# Fitting a minibinder to a Rap1a/Tai immunity protein

A tyrosine stood out among the glycines on one helix of the target, a Rap1a/Tai family immunity protein from Enterobacterales. With no side chains, those glycines left room for a 68-residue minibinder to lie close.

Target: MNMKRFLFFVGIFAFSFAVNAKSTNGNDLYDWSKSSDRMLNSRSGDDESFKSGLYMGYVTGAVDIMYVSGMICPPENATSGQMLDVVKLYLENHPERRADGASLIMNAALRSAFPCKK

Starting binder: MKFEELIEQLPPYIREIAKEAYERFPEYVKDSDNSEKKAEYMLLGYLAYAAESNPELEKLLEKFLDEL

Here is the predicted structure of the unmutated complex.
């Protein structure tokens, strides 16, 4: 089994075939977020590129979908980097929640940071 | 299969949003090493969020990654 297939099976099967509907958890997100930080170091390994891409994409997907759904209300000038930082800081400050499903983490972090008026 | 082909096979409810996101991803990573692959992996992460409640999308992603 080559490294790409191994990383695929670890990452995607953990996503897709967990016993519950939420396959990715906060430990996965936190690990991926650390690779996102290291991209400035010009690492050339597929593993670092894969994890950093997954983190950035997952957060962007949550933001896009939650925004369209009316769950969050970020200010007009909020940036993509800001969203990545909000989620990472949440994971850093709440290690007790890292076993929770990744979508629950997205909900908690982003709705706390960008609540809509009620 | 190529990432362009993956996008065309997406369910209608997410296809246009995913296209728009994928067009933005190269700018996010343009200054980093291995930027093209990072942008492709960003699309996978994007769709992984959407796929959490969609078994059809999960299977499509598995098939795509199996062919990498």
């Amino acid at each position: 089994m080559n490294m790409k297939r191994f990383l695929f099976f670890v990452g995607i099967f953990a996503f897709s075939f967990a016993v519950n509907a939420k396959s990715t958890n906060g430990n996965d997100l936190y690990d991926w977020s650390k690779s996102s930080d290291r991209m400035l170091n010009s690492r050339s390994g597929d593993d670092e590129s894969f994890k950093s891409g997954l983190y950035m994409g997952y957060v962007t997907g949550a933001v896009d979908i939650m925004y369209v759904s009316g769950m969050i209300c970020p200010p007009e000038n909020a940036t993509s980097g800001q969203m990545l930082d909000v989620v990472k800081l949440y994971l850093e400050n709440h290690p007790e929640r890292r076993a929770d499903g990744a979508s629950l983490i997205m909900n908690a972090a982003l709705r706390s940071a960008f609540p809509c008026k009620k | 299969m190529k990432f362009e082909e993956l996008i065309e096979q997406l369910p209608p409810y997410i296809r246009e949003i995913a296209k728009e996101a994928y067009e933005r991803f190269p700018e996010y990573v343009k200054d980093s090493d291995n930027s093209e692959k990072k942008a492709e992996y960003m699309l996978l992460g994007y769709l992984a969020y959407a796929a959490e409640s969609n078994p059809e999308l999960e299977k499509l992603l598995e098939k795509f990654l199996d062919e990498l």

That tyrosine was the target's Y58, near G53, G57 and G61. The binder covered this patch with Y41, M42, Y46, A48 and Y49 from its third helix.

All structures and outcomes here came from a prediction model, and real binding may differ. Each trial was compared with the baseline, the best design up to that point. Substituted residues belong to the binder, and the residues they touch belong to the target.

## Trial 1: A21Q, R24N, A48Y

A21 grazed D64, R24 formed a salt bridge with it, and A48 rested on Y58. Predicted affinity held about level, so the baseline stayed. In a shifted pose, N24 lost contact, Q21 hydrogen-bonded to D64, and Y48 reached L54 as well as Y58. The gains may have offset the lost bridge.

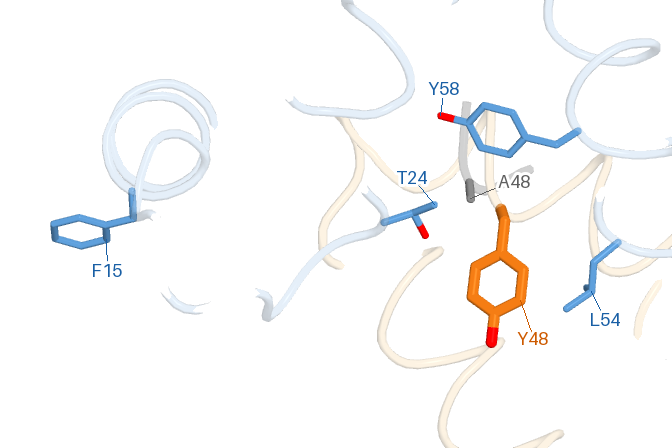
A48Y near the target's L54 and Y58, with the old side chain gray, the new one orange and target residues blue. Here and below, any dashes link polar atoms that lie close in one sampled model; the text goes by what most predictions agree on, which may be fewer bonds.

## Trial 2: Q9R, M42I

Q9 had no steady contact, while M42 lay against G53 and M56. The prediction hardly moved, and neither substitution was kept. R9 stayed clear and I42 covered the same residues, suggesting that another hydrophobic side chain could serve there.

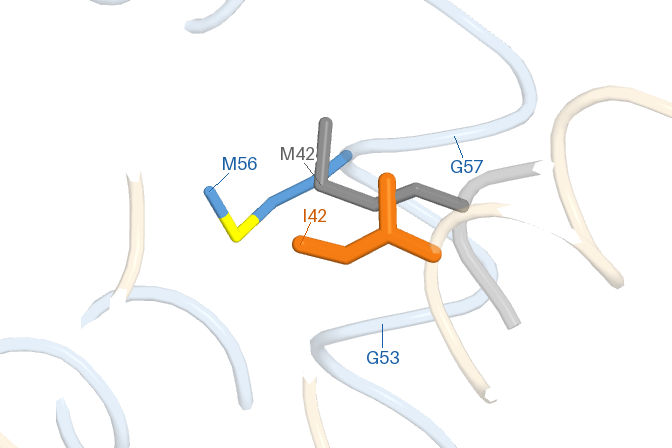
M42I beside the target's G53, M56 and G57.

## Trial 3: L10T, E52D

Loop residue L10 was off the interface, and E52 hydrogen-bonded to S103. This pair came out ahead in the prediction and became the baseline. T10 made no contact, while D52 kept the bond and also packed against S103 in a shifted pose. The shorter acid may have fitted more snugly, though it was not tested alone.

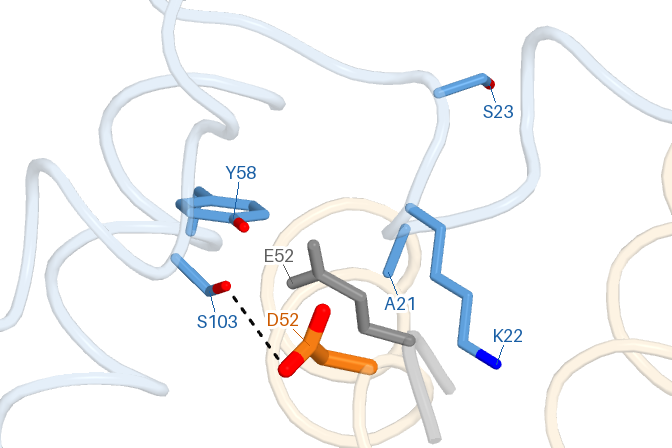
E52D with the target's Y58 and S103.

## Trial 4: M42I, A48K

M42 now covered G53, M56 and G57, and A48 still touched Y58. Predicted affinity was essentially unchanged, as was the baseline. I42 gave up G57, while K48 lay against W32 and Y58 and hydrogen-bonded to T24. The extra contacts brought no clear net benefit.

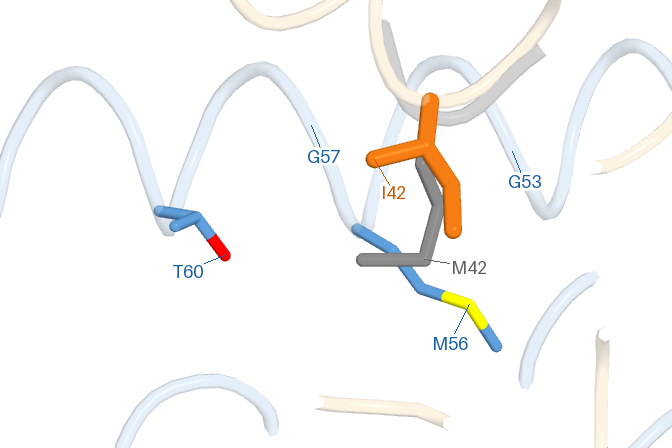
M42I among the target's G53, M56, G57 and T60.

## Trial 5: Y41T, A50Y

Y41 spanned S49, F50 and G53, whereas A50 only brushed I65. Predicted affinity fell, and the pair was dropped. T41 touched F50, G53 and L54 but missed S49. Y50 packed against I65, while the binder's Y49 lost M106. Threonine may have been too small to replace the ring, or the added tyrosine too bulky.

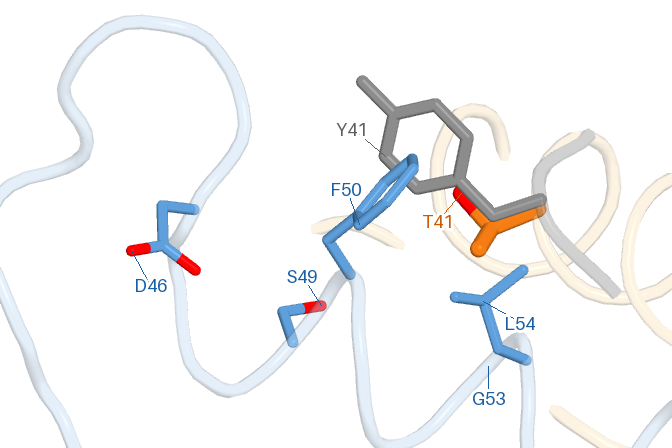
Y41T near the target's S49, F50, G53 and L54.

## Trial 6: A51L, D52E, D66A

A51 skimmed the target's A21, D52 bonded to S103, and D66 had no partner. The variant came out far behind in the prediction and was discarded. The pose moved, with E52 bonding to T24 and Y58 instead, and neither L51 nor A66 held a contact. This fitted a preference for aspartate, although the starting design had tolerated glutamate, so the other substitutions may have contributed.

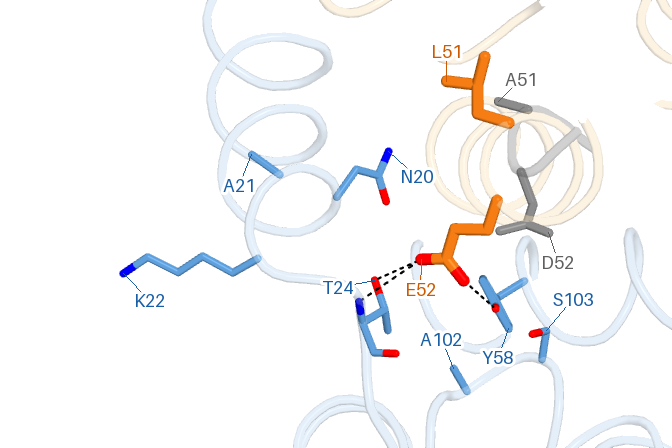
D52E and A51L near the target's A21, T24, Y58 and S103.

## Trial 7: Y49F, E62D

Y49 nestled among Y58, G61, A62, I65, S103 and M106, while E62 grazed N20. The result was a predicted tie, leaving the baseline in place. D62 lost contact, but F49 kept all the tyrosine's partners and added M66. The ring apparently mattered more than its hydroxyl.

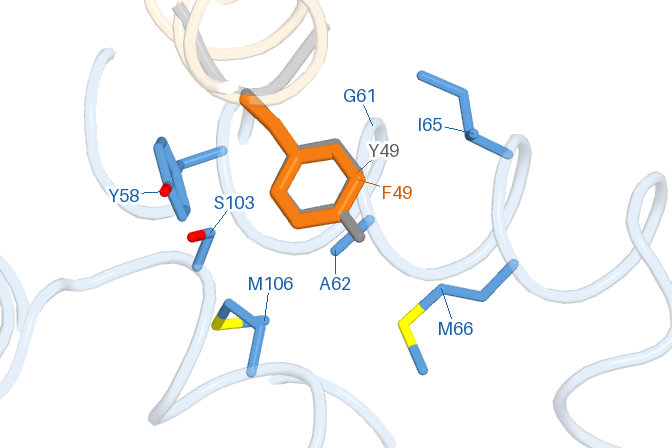
Y49F amid the target's Y58, G61, A62, I65, M66 and M106.

## Trial 8: A48H, F64A, D66Q

Of these residues, only A48 touched the target, at Y58. The trio came out behind in the prediction and was set aside. H48 kept Y58 and added a hydrogen bond to T24, so the contacts did not explain the decline. Removing F64 may have weakened the binder's own packing.

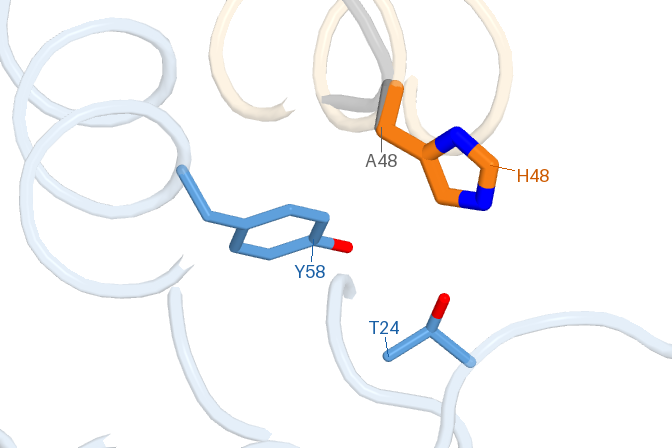
A48H beside the target's T24 and Y58.

## Trial 9: K38L, E62L, E67D

K38 hydrogen-bonded to S52, E62 lightly touched N20, and E67 was free. With little change in predicted affinity, the baseline stood. In a shifted pose, L38 packed against S52 and M56, L62 met F9 and F13, and D67 brushed R5. Hydrophobic contact seemed roughly to compensate for the lost bond.

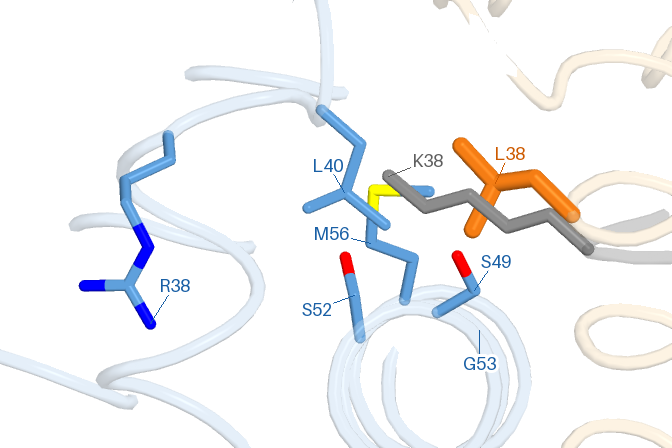
K38L near the target's S52 and M56.

## Trial 10: E20S, P26K, A48K

E20 and P26, on the second helix, had no steady partners, and A48 sat against Y58. Predicted affinity rose, and all three substitutions entered the baseline. K48 stayed on Y58, while S20 and K26 made no contact. The pose shifted, bringing the binder's F25 onto T60 and its Y28 onto L40 and M56. Since A48K had made little difference alongside M42I, the second-helix substitutions may have helped indirectly.

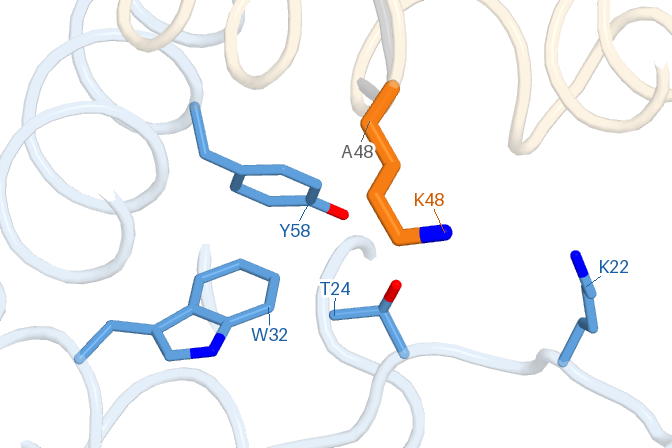
A48K near the target's T24, W32 and Y58.

## Trial 11: R24E, K38Y, L44M

R24 paired with D64, K38 touched S49 and bonded to the M39 backbone, and L44 skimmed F50 and L54. Predicted affinity dropped, so none was retained. E24 lost the salt bridge, Y38 spread over S49, S52, G53 and M56, and M44 remained peripheral. An acid near D64 was a plausible liability, though the pose also moved.

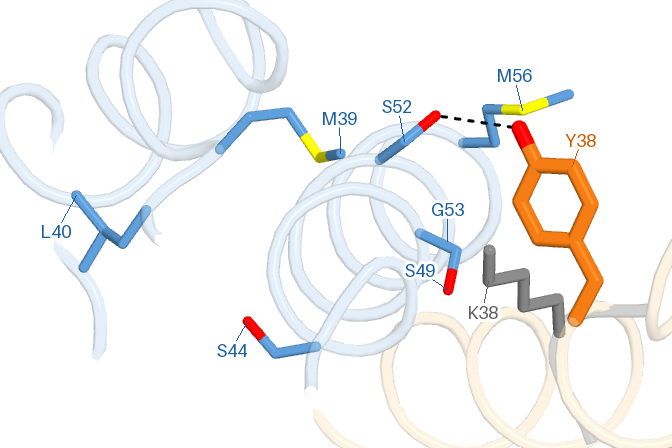
K38Y by the target's M39, S49, S52, G53 and M56.

## Trial 12: F25A, Y46P

F25 leaned on T60. Y46 covered G57, T60, G61 and D64, hydrogen-bonding to D64 and, backbone to backbone, to G57. Predicted affinity fell steeply, and the baseline was kept. A25 lost contact, and P46 merely packed against the glycines. Proline lacks a backbone NH and strains helices, which probably compounded the loss of both rings.

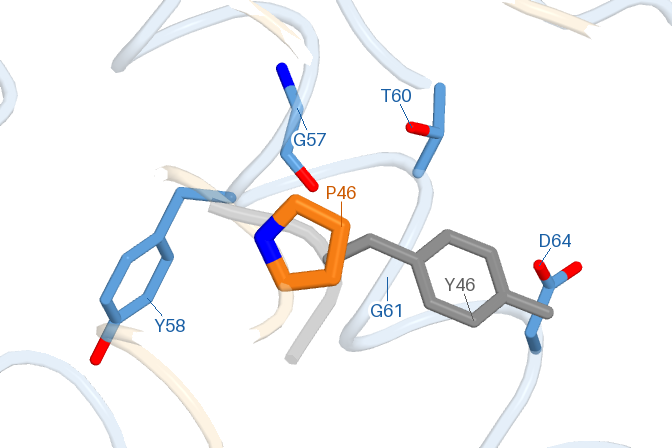
Y46P over the target's G57, T60, G61 and D64.

## Trial 13: S32L, Y41L, M42S

S32 touched L40. Y41 bonded to D46 and covered S49, F50 and G53, while M42 met M39, G53 and M56. The prediction put this variant behind, and it went no further. L32 moved to M39, L41 kept only F50, and S42 touched only G53, bonding to its backbone. The smaller side chains at 41 and 42 likely left the surface underfilled.

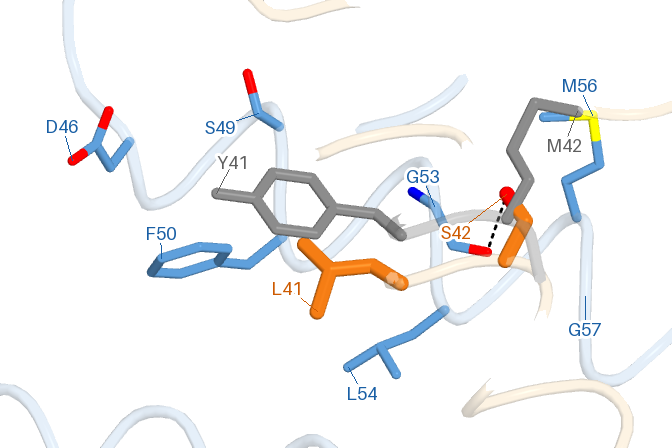
Y41L and M42S near the target's D46, F50, G53 and M56.

## Trial 14: A21E, D52Y

A21 lay at the edge of D64, and D52 now hydrogen-bonded to Y58. The pair lowered predicted affinity and was not adopted. In the shifted pose, E21 put negative charge close to D64, and Y52 packed against S103 without a hydrogen bond. Either repulsion or the lost bond could have been responsible.

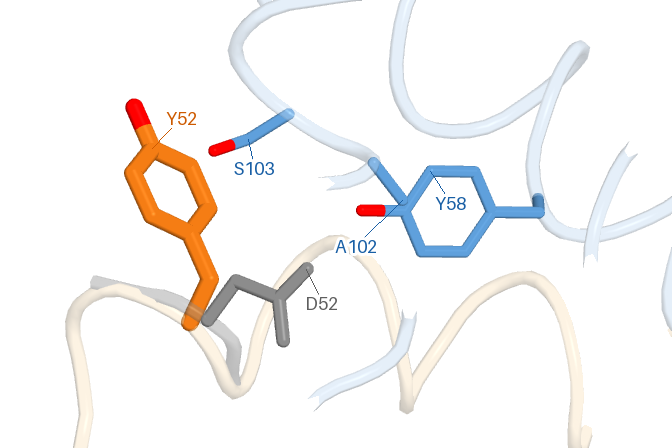
D52Y beside the target's Y58, A102 and S103.

## Trial 15: F3I, A50L

F3 had no steady contact, and A50 only just reached I65. The variant came out ahead in the prediction, becoming the new baseline. I3 stayed off the interface, while L50 packed against I65. The binder's D52 switched from Y58 to S103, and its Y49 lost S103 and M106. Leucine plausibly suited the hydrophobic I65, though F3I may have contributed.

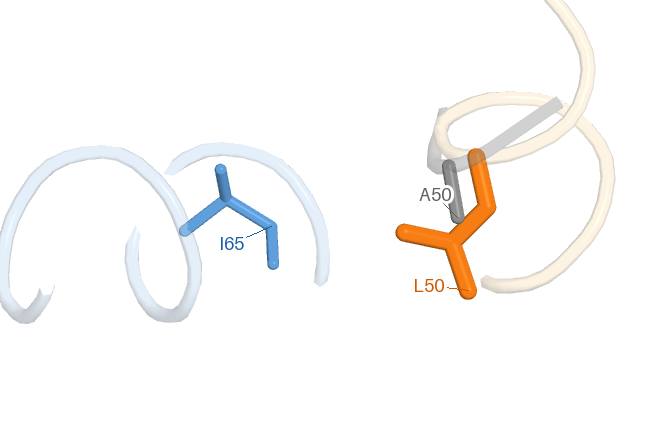
A50L against the target's I65.

## Trial 16: K38R, Y49E

K38 held M39 and S49, while Y49 packed among Y58, G61, A62 and I65. Predicted affinity declined, and both substitutions were dropped. R38 only grazed S49, E49 lost I65, and the binder's Y46 lost its backbone bond to G57. A carboxylate probably suited this largely nonpolar patch poorly.

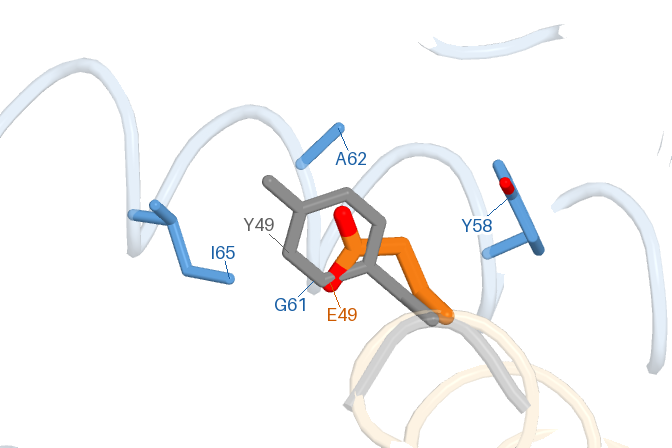
Y49E near the target's Y58, G61, A62 and I65, with the old binder laid onto the new pose.

## Trial 17: N34R, G45N, Y49W

N34 brushed D46, G45 lightly touched L54, G57 and Y58, and Y49 occupied its patch beside G61. This combination finished far behind in the prediction and was not kept. The model could not place it reliably, so no new contacts could be read. Extra bulk at 45 or 49 may have stopped the helices from meeting closely.

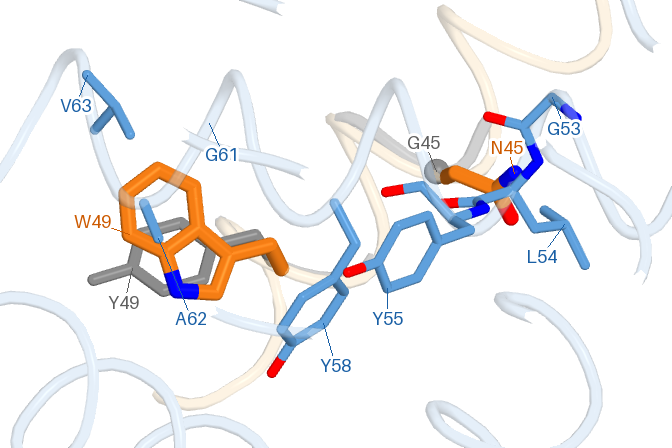
Y49W and G45N near the target's L54, Y58, G61 and A62, with the variant laid onto the earlier design's pose.

## The final design

The best design came from trial 15 and carried F3I, L10T, E20S, P26K, A48K, A50L and E52D. It came out far ahead of the start in the prediction, with a confidently modelled interface.

Final binder: MKIEELIEQTPPYIREIAKSAYERFKEYVKDSDNSEKKAEYMLLGYLKYLADSNPELEKLLEKFLDEL

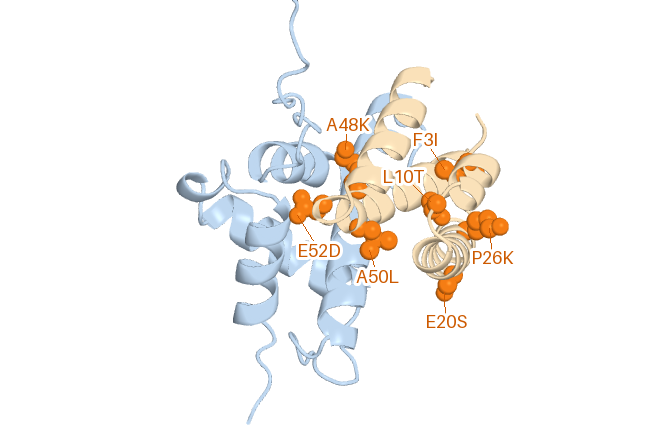
The final complex, with the target pale blue, the binder pale orange and side chains that differ from the start as orange spheres.

## What this target wants

The predictions favored large binder side chains over the target's glycine-rich helix: tyrosine at 41 and 46, methionine or isoleucine at 42, and tyrosine or phenylalanine at 49. Around that core, the best design placed L50 against I65, K48 against W32 and Y58, and D52 near S103. Its R24 paired with D64, while F25, Y28 and K38 covered the edge from T60 to M39.

The predictions disfavored variants with acids at 21 or 24 near D64, a charge at 49, smaller residues at 41, proline at 46, or added bulk at 45 and 49 together. Because substitutions always came in groups, these preferences remain inferences.